# Nanobody substitutions against an Amycolatopsis AbrB/MazE/SpoVT protein

The target is an AbrB/MazE/SpoVT family DNA-binding domain-containing protein from Amycolatopsis, possibly a single domain of it. Its site combines a strand with helices bearing both charged and hydrophobic side chains.

Target sequence: MTKVTPDDLRVLLRSGEGSKLMLEAGQIILVQPEQAADHQGALTVASREDLRERLGSDEPDERTLQEQAEILSTEITNLGA

Starting nanobody: QVQLVESGGGLVQAGDSLRLACAASGITFSTYAMGWFRQAPGKEREYIARISWSGKITYYADSVKGRYTISRDNAKNTAYLQMNSLKPEDTANYYCAAQGSILLADHPRAYDYWGQGTQVTVSS

This is the structural model for those sequences.
């Protein structure tokens, strides 16, 4: 079951520097850098900077976001999360 | 066939520096993020550092921050780990790994390909 959505990635891209998507208790959440200490047990999924670098855009099209979301969801499943 | 081959390990004294290299073949290197891990006897494999495919974004474990620098040369299909101010507790087998996605988990299972390791031994 896919756990990362295109909207999750859009939210990440529009967030501040250092923001991350994390998986905590079965939910994808956005964590800002000042909140990181509150989420020590959560799985880090992606950073805004890595995603921007991979996509080359802050406003990628839907197909691009869907493809990245599917890749990340598959990898999270492979980690057993 | 994908191969990652580490080199540059050896026996050194505390305070010394070493530079590890990880030569990659069989992949389009510039589309892979690269990581370094280490494993001391009797311990789990420890995440050390990650560099994004372009080389612009780096992450470091707290235990090595300020002492280690990860870098890459995409023209040579090679990643590097510069290790300064080495301590006996840095003694370990060092592994490079390659990841074809942006998954930022600091877990070995996030990486697709692995080298065989190069030993670093730091005497006091």
């Amino acid at each position: 079951m896919t756990k990362v959505t295109p909207d999750d990635l859009r939210v990440l891209l529009r967030s501040g520097e250092g923001s991350k998507l994390m998986l905590e208790a079965g939910q994808i959440i956005l964590v800002q850098p000042e909140q990181a200490a509150d989420h020590q047990g959560a799985l880090t999924v992606a950073s805004r900077e890595d995603l921007r670098e991979r996509l080359g855009s802050d406003e990628p099209d839907e197909r691009t976001l869907q493809e990245q979301a599917e890749i990340l969801s598959t990898e999270i499943t492979n980690l057993g999360a | 066939q994908v191969q990652l081959v580490e080199s540059g390990g050896g026996l050194v004294q505390a305070g010394d520096s070493l530079r590890l290299a990880c030569a990659a073949s069989g992949i389009t290197f510039s589309t892979y993020a690269m990581g370094w891990f280490r494993q001391a006897p009797g311990k789990e494999r420890e995440y050390i550092a990650r560099i994004s495919w372009s080389g612009k974004i780096t992450y470091y474990a707290d235990s090595v921050k300020g002492r280690y620098t990860i870098s890459r040369d995409n023209a040579k299909n090679t990643a590097y780990l510069q290790m300064n101010s080495l301590k006996p507790e840095d003694t370990a087998n060092y592994y490079c790994a390659a990841q074809g996605s942006i998954l930022l988990a600091d877990h070995p299972r996030a990486y697709d390909y692995w080298g065989q390791g190069t030993q670093v031994t730091v005497s006091s």

Every structure and outcome here comes from computer prediction of the complex, with nothing measured. Numbering runs sequentially along each chain. Target residues are labelled as such, and all others belong to the nanobody. Each mutant is made from the running best, initially the starting nanobody, and compared with it.

## Q99R, L103F, A105G

In CDR3, Gln99 has no steady contact, Leu103 rests against target Val45, Leu72, Glu75 and Leu79, and Ala105 touches target Leu43 while pairing backbones with target Thr44. Predicted affinity falls sharply. No reliable binding geometry emerges, so the contacts cannot single out a cause.

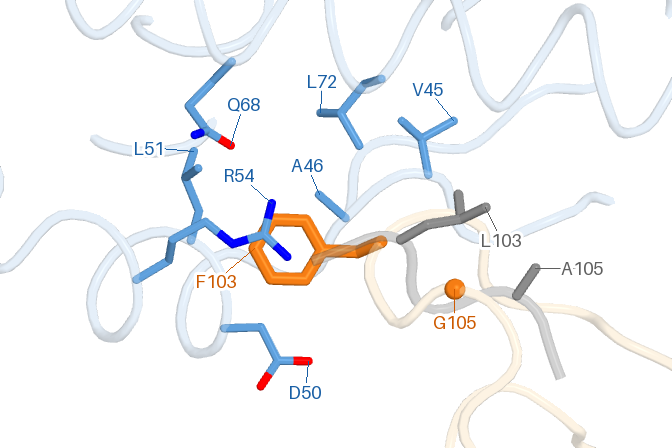
L103F and A105G, with old side chains gray, new ones orange and target residues, including Val45, Leu51 and Leu72, blue. These views use one predicted model apiece and draw its polar contacts as dashes; the text goes by what most predictions agree on, which may be fewer bonds.

## K56H, Y59N, R109F

CDR2's Lys56 grazes target Glu53, and Tyr59 hydrogen-bonds to target Ser47. CDR3's Arg109 bonds to the backbone of target Asn78 and lies against target Leu79. The mutant shows a large fall in predicted affinity. Its placement is uncertain, but both hydrogen bonds may be lost, since asparagine is short and phenylalanine's ring has no donor.

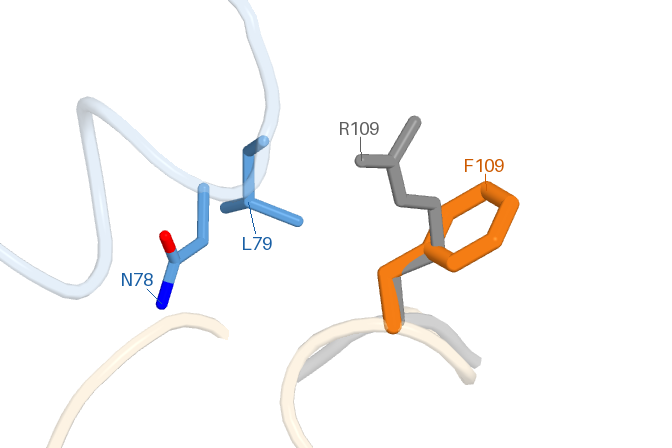
R109F with target Asn78 and Leu79.

## S52Y, L103W, A105Y

Large aromatics replace CDR2's Ser52, which hydrogen-bonds to target Glu53, and the packing residues Leu103 and Ala105. Predicted affinity falls steeply, and the model finds no convincing complex. Crowding is a plausible cause.

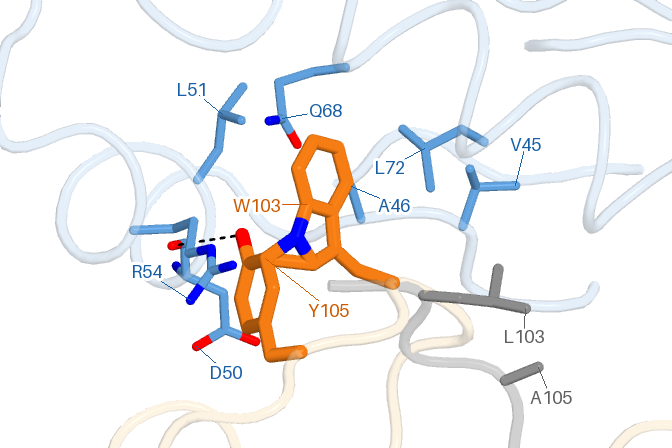
L103W and A105Y with target Val45, Leu51 and Leu72.

## T31S, S101G, A105Y

CDR1's Thr31 bonds through its backbone to target Arg54, CDR3's Ser101 bonds to target Glu75, and Ala105 lies along the target strand. Predicted affinity again falls far, with no dependable structure. Glycine removes a bonding hydroxyl, and tyrosine may be too bulky beside the strand.

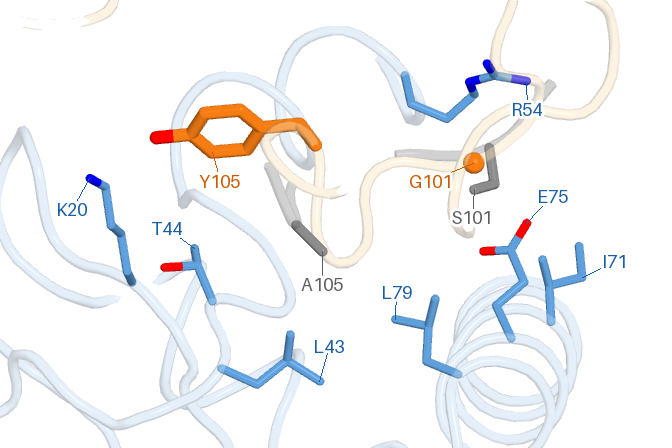
A105Y and S101G, overlaid on the earlier pose, with target Leu43, Thr44 and Glu75.

## Q99R, G100R

Arginines replace Gln99, which lacks a steady partner, and its CDR3 neighbour Gly100, which brushes target Arg54. The result is a steep fall in predicted affinity. The complex is too uncertain to show why.

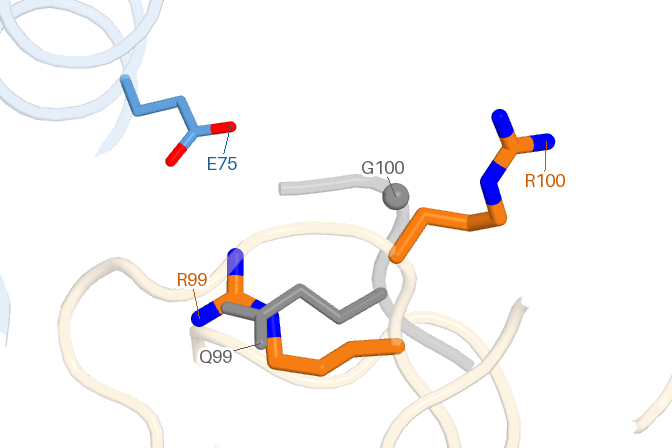
G100R and Q99R with target Glu75.

## W53Y, R109Q

CDR2's Trp53 covers target Asp50, Glu53 and Arg54 and hydrogen-bonds to that glutamate, while Arg109 holds target Asn78 and Leu79. Predicted affinity falls. Tyr53 contacts target Glu53 and Arg54, with hydrogen bonding to the target backbone, but leaves target Asp50. Gln109 only skims target Leu79. The lost contacts at either position could contribute.

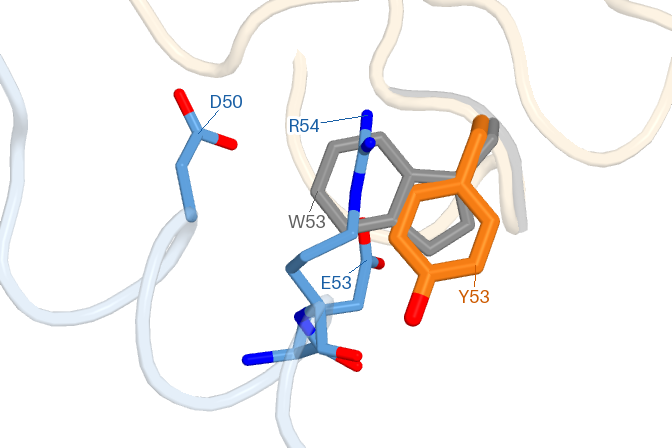
W53Y with target Asp50, Glu53 and Arg54.

## R50H, I102P, L104D

CDR2's Arg50 forms a salt bridge with target Asp50. In CDR3, Ile102 nestles among target Asp50, Leu51, Arg54 and Leu72, while Leu104 touches target Thr44 and pairs backbones with target Val45. Predicted affinity falls heavily, leaving no credible pose. Proline may distort the loop, and aspartate may put a charge where nonpolar packing is preferred.

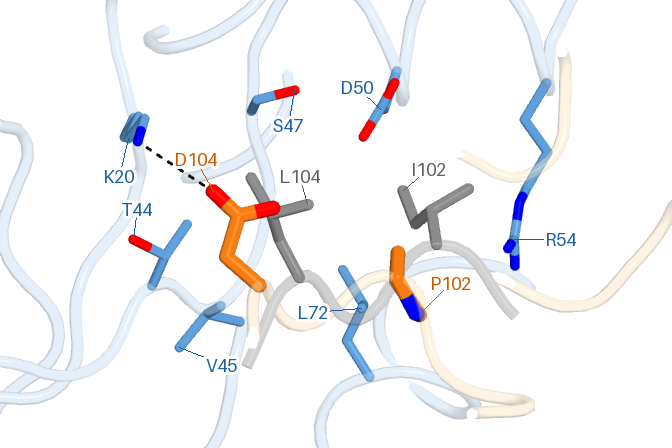
I102P and L104D with target Thr44, Val45, Asp50 and Leu72.

## T28P, G100R, L103F

CDR1's Thr28 has no steady contact, Gly100 brushes target Arg54, and Leu103 occupies the hydrophobic patch between target strand and helix. Predicted affinity rises sharply, and all three substitutions enter the running best.

Phe103 keeps leucine's partners and adds target Ile76, while Leu104 gains contact with target Ala46 and Ser47. Pro28 and Arg100 add no contacts, so fuller coverage of the patch by the ring is the likeliest explanation, although effects on loop shape remain possible.

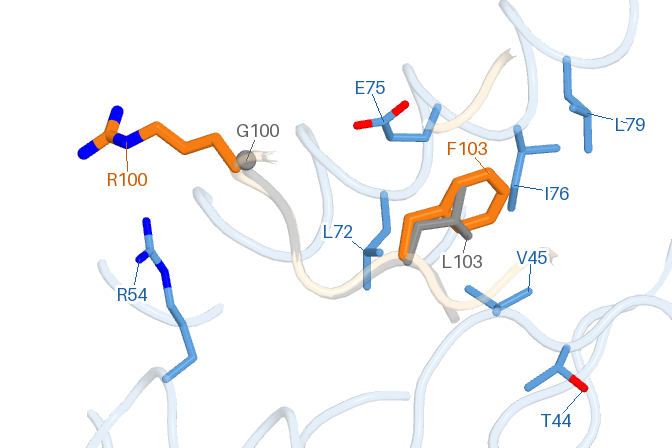
L103F and G100R with target Val45, Arg54, Leu72 and Ile76.

## Q99R, A105G

In the new running best, Gln99 still lacks a partner and Ala105 still meets target Leu43 and Thr44. This pair brings a large fall in predicted affinity and no trustworthy complex. Glycine removes a packing methyl group and may loosen the backbone beside the strand.

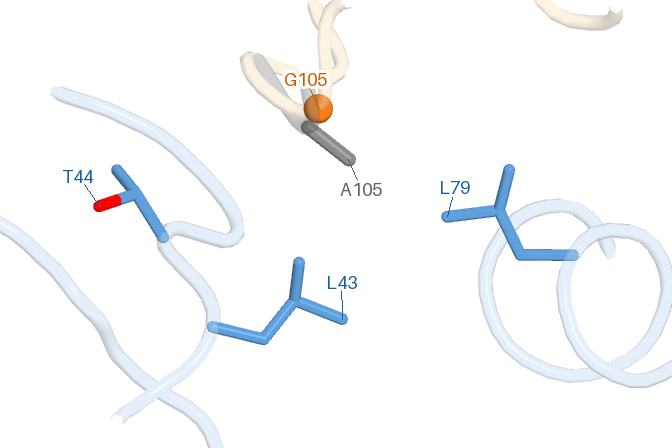
A105G with target Leu43, Thr44 and Leu79.

## T31S, Y59R, F103W

Thr31 now only grazes target Arg54, Tyr59 hydrogen-bonds to target Ser47 and Asp50, and Phe103 fills the hydrophobic patch. Predicted affinity falls sharply. The binding mode is unresolved, but tryptophan may be too large for the patch, and arginine may not reproduce tyrosine's bonds.

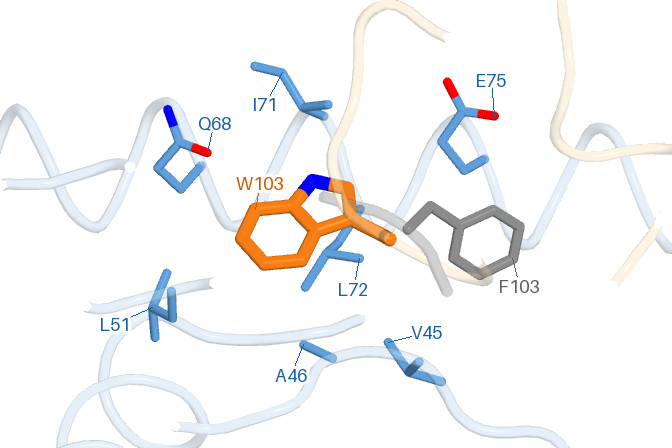
F103W with target Val45, Leu72 and Glu75.

## F103I, R109K

Phe103 reaches from target Val45 to target Ile76, and Arg109 bonds to the backbone of target Asn78. With both replaced, predicted affinity falls far and no clear pose remains. Smaller, branched isoleucine probably covers less of the patch, though the lysine's share is unknown.

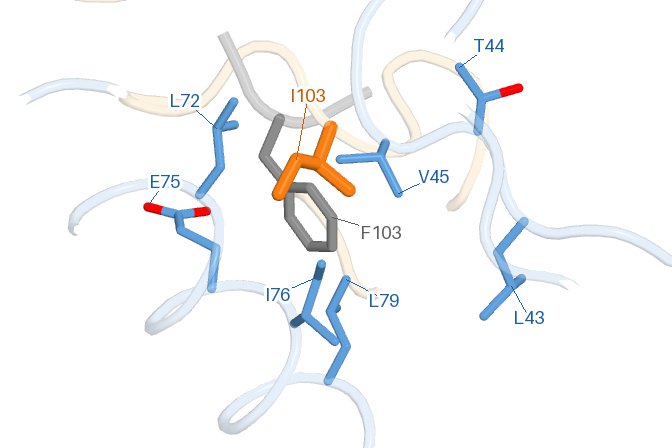
F103I with target Val45, Leu72, Ile76 and Leu79.

## I102F, F103L, R109K

This mutant enlarges Ile102, which lies among target Ala46, Asp50, Leu51, Arg54 and Leu72, shrinks Phe103 on the patch, and replaces Arg109 beside target Leu79. A steep fall in predicted affinity follows, without a reliable structure. A ring at 102 apparently does not make up for the other changes.

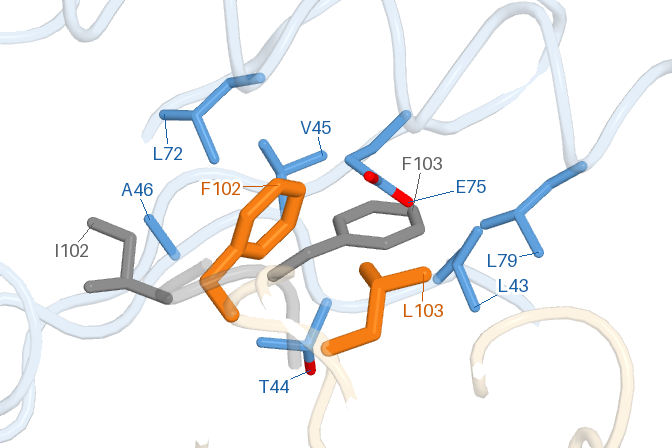
I102F and F103L with target Val45, Ala46 and Leu72.

## Y59F, F103L

Tyr59 loses the hydroxyl available to target Ser47 and Asp50, and Phe103 on the patch reverts to leucine. Predicted affinity falls greatly. The nanobody's placement is doubtful, and weaker hydrogen bonding and packing may both be responsible.

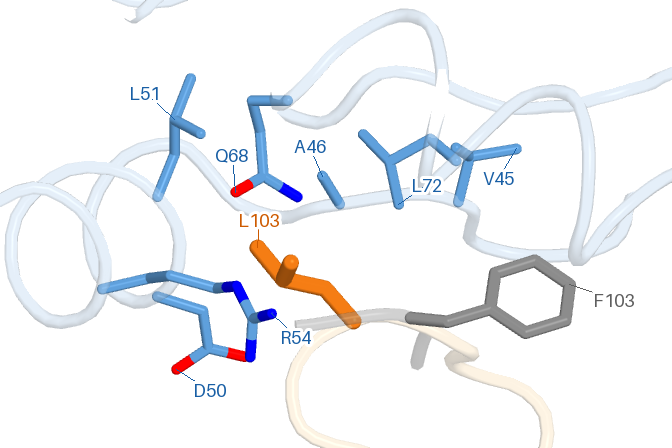
F103L with target Val45, Leu51 and Leu72.

## Q99R, R109K, A110G

Gln99 has no steady contact, Arg109 engages target Asn78 and Leu79, and CDR3's Ala110 skims target Glu75. Predicted affinity rises, making this mutant the running best.

Arg99 forms a salt bridge with target Asp50, Lys109 only grazes target Leu79, and Gly110 has no steady partner. Tyr59 trades its bond to target Ser47 for one to target Glu49, Arg50 picks up target Ser47, and Leu104 gains target Leu43. Trp53 loses its hydrogen bond, and Ile57 leaves target Asp50.

The new charge pair plausibly helps. However, Q99R also appears in mutants that fare badly, so any benefit seems to depend on its surroundings, perhaps on having Phe103 and Ala105 together.

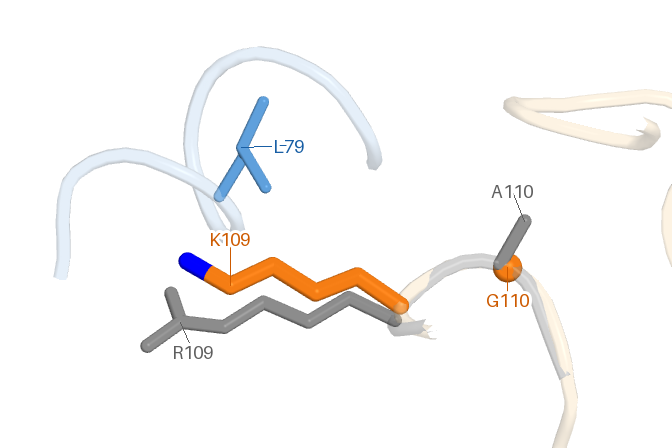
R109K and A110G with target Leu79, the old binder overlaid on the new pose.

## W53K, I57Y, D106Y

Trp53 lies against target Glu53 and Arg54, and CDR2's Ile57 against target Glu49 and Glu53. CDR3's Asp106 makes a salt bridge to target Lys20 and a hydrogen bond to target Thr44. Predicted affinity falls steeply, with no convincing pose. Losing that bridge and bringing lysine near target Arg54 could both hurt.

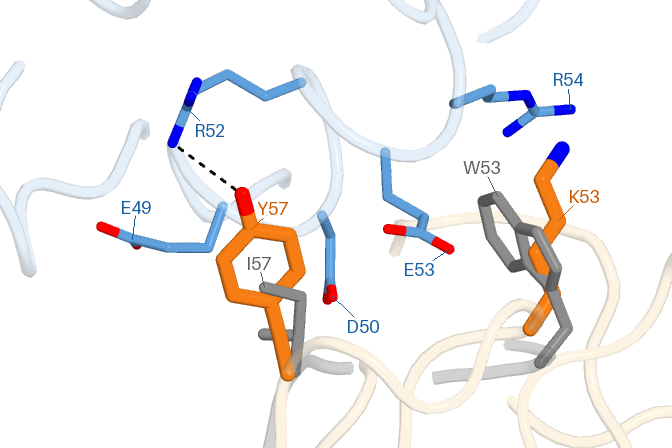
I57Y and W53K with target Glu49, Glu53 and Arg54.

## W53R, L104N

Trp53 covers target Glu53 and Arg54, while Leu104 now touches target Leu43 and Leu79 and pairs backbones with target Thr44. There is a large fall in predicted affinity. The nanobody docks differently, with Arg53 against target Leu79, bonded backbone to backbone, and Asn104 just reaching target Asp50. Losing two hydrophobic side chains probably destabilizes the previous arrangement.

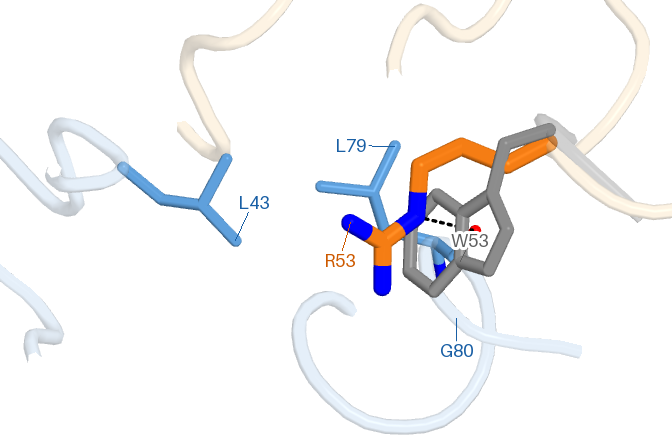
W53R with target Leu43, Leu79 and Gly80, the old binder overlaid on the new pose.

## R50N, W53Y

Arg50 bonds to target Ser47 and pairs with target Asp50, and Trp53 rests on target Glu53 and Arg54. Predicted affinity rises, and both substitutions join the running best.

Asn50 only brushes target Asp50, Tyr53 lies against target Glu53, and Lys109 settles onto target Leu79. These contacts do not readily explain the gain. Arg99 may make a second arginine at target Asp50 redundant, but neither substitution is tested alone.

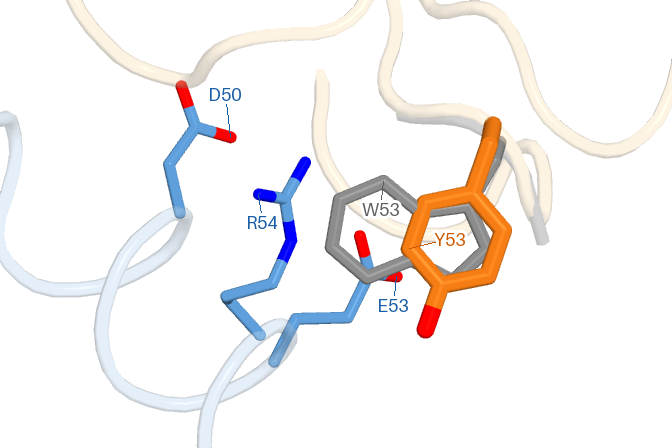
W53Y with target Asp50, Glu53 and Arg54.

## I57M, L104N, D106T

Ile57 touches target Glu49, Leu104 meets target Leu43 and Leu79, and both Leu104 and Asp106 bond to target Thr44. Predicted affinity falls sharply, and the complex is poorly defined. Polar asparagine is probably a bad match for the two target leucines, though the other substitutions may contribute.

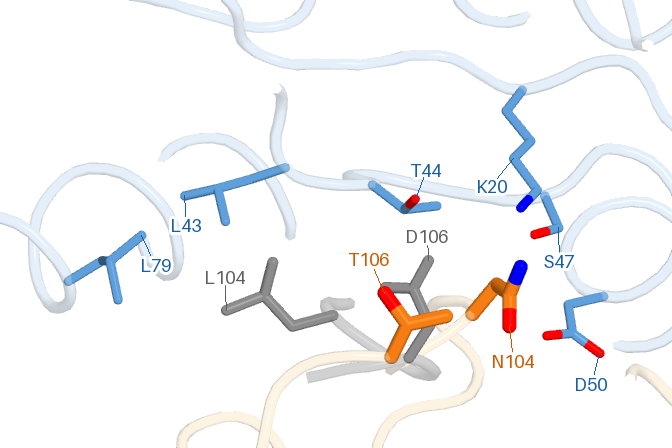
L104N and D106T, overlaid on the earlier pose, with target Leu43, Thr44 and Leu79.

## I57V, F103L

Ile57 rests on target Glu49, and Phe103 on target Val45, Leu72, Glu75 and Ile76. Shrinking both makes predicted affinity fall far. Val57 touches target Glu49 and Glu53. Leu103 gains target Leu79 but gives up target Leu72 and Ile76, while Ile102 picks up target Leu72 and Lys109 loses target Leu79. Poorer coverage of the target helix is the likely cost.

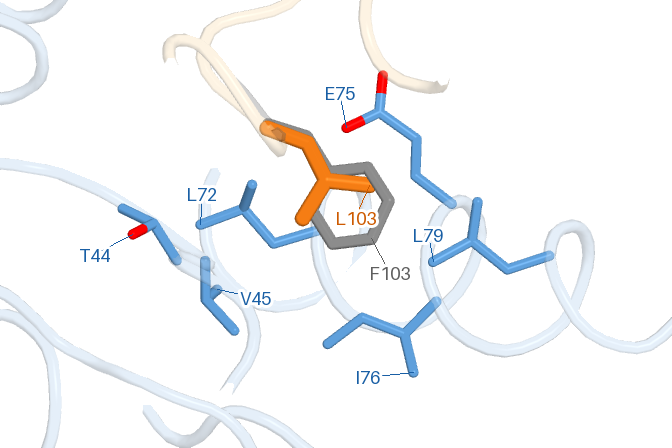
F103L with target Val45, Leu72, Ile76 and Leu79.

## T28P, R50N, W53Y, Q99R, G100R, L103F, R109K and A110G together

The best design overall carries these eight substitutions. Its predicted affinity is far above that of the starting nanobody, and its interface is modelled with confidence.

Final sequence: QVQLVESGGGLVQAGDSLRLACAASGIPFSTYAMGWFRQAPGKEREYIANISYSGKITYYADSVKGRYTISRDNAKNTAYLQMNSLKPEDTANYYCAARRSIFLADHPKGYDYWGQGTQVTVSS

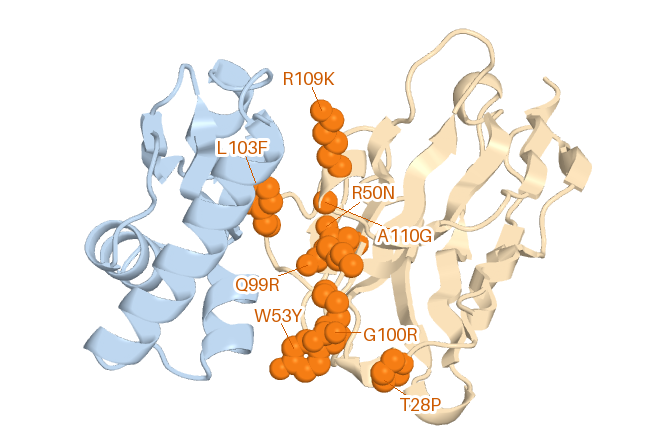
The whole final complex, with the target pale blue, the binder pale orange and side chains that differ from the start as orange spheres.

## What the target wants from a binder

The predictions favor a hydrophobic CDR3 core: Ile102 against target Ala46 and Leu51, Phe103 against target Val45, Leu72 and Ile76, and Leu104 against target Leu43 and Leu79, its backbone paired with target Thr44.

Around that core they favor polar partners for the largely acidic rim. Arg99 pairs with target Asp50, Ser101 bonds to target Glu75, and Asp106 bonds to target Thr44. CDR2 supplies hydroxyls, from Ser52 and Ser54 for target Glu53 and from Tyr59 for target Glu49, along with an aromatic ring at 53.

Because substitutions always come in groups, advice on single positions is an inference. The predictions disfavor every mutant that replaces Phe103, puts a polar residue at 104, changes Tyr59 or Asp106, swaps Ala105 for glycine or tyrosine, or places a positive charge at 53. Positions 50, 99 and 109 appear to depend on context and are best varied with the hydrophobic core intact.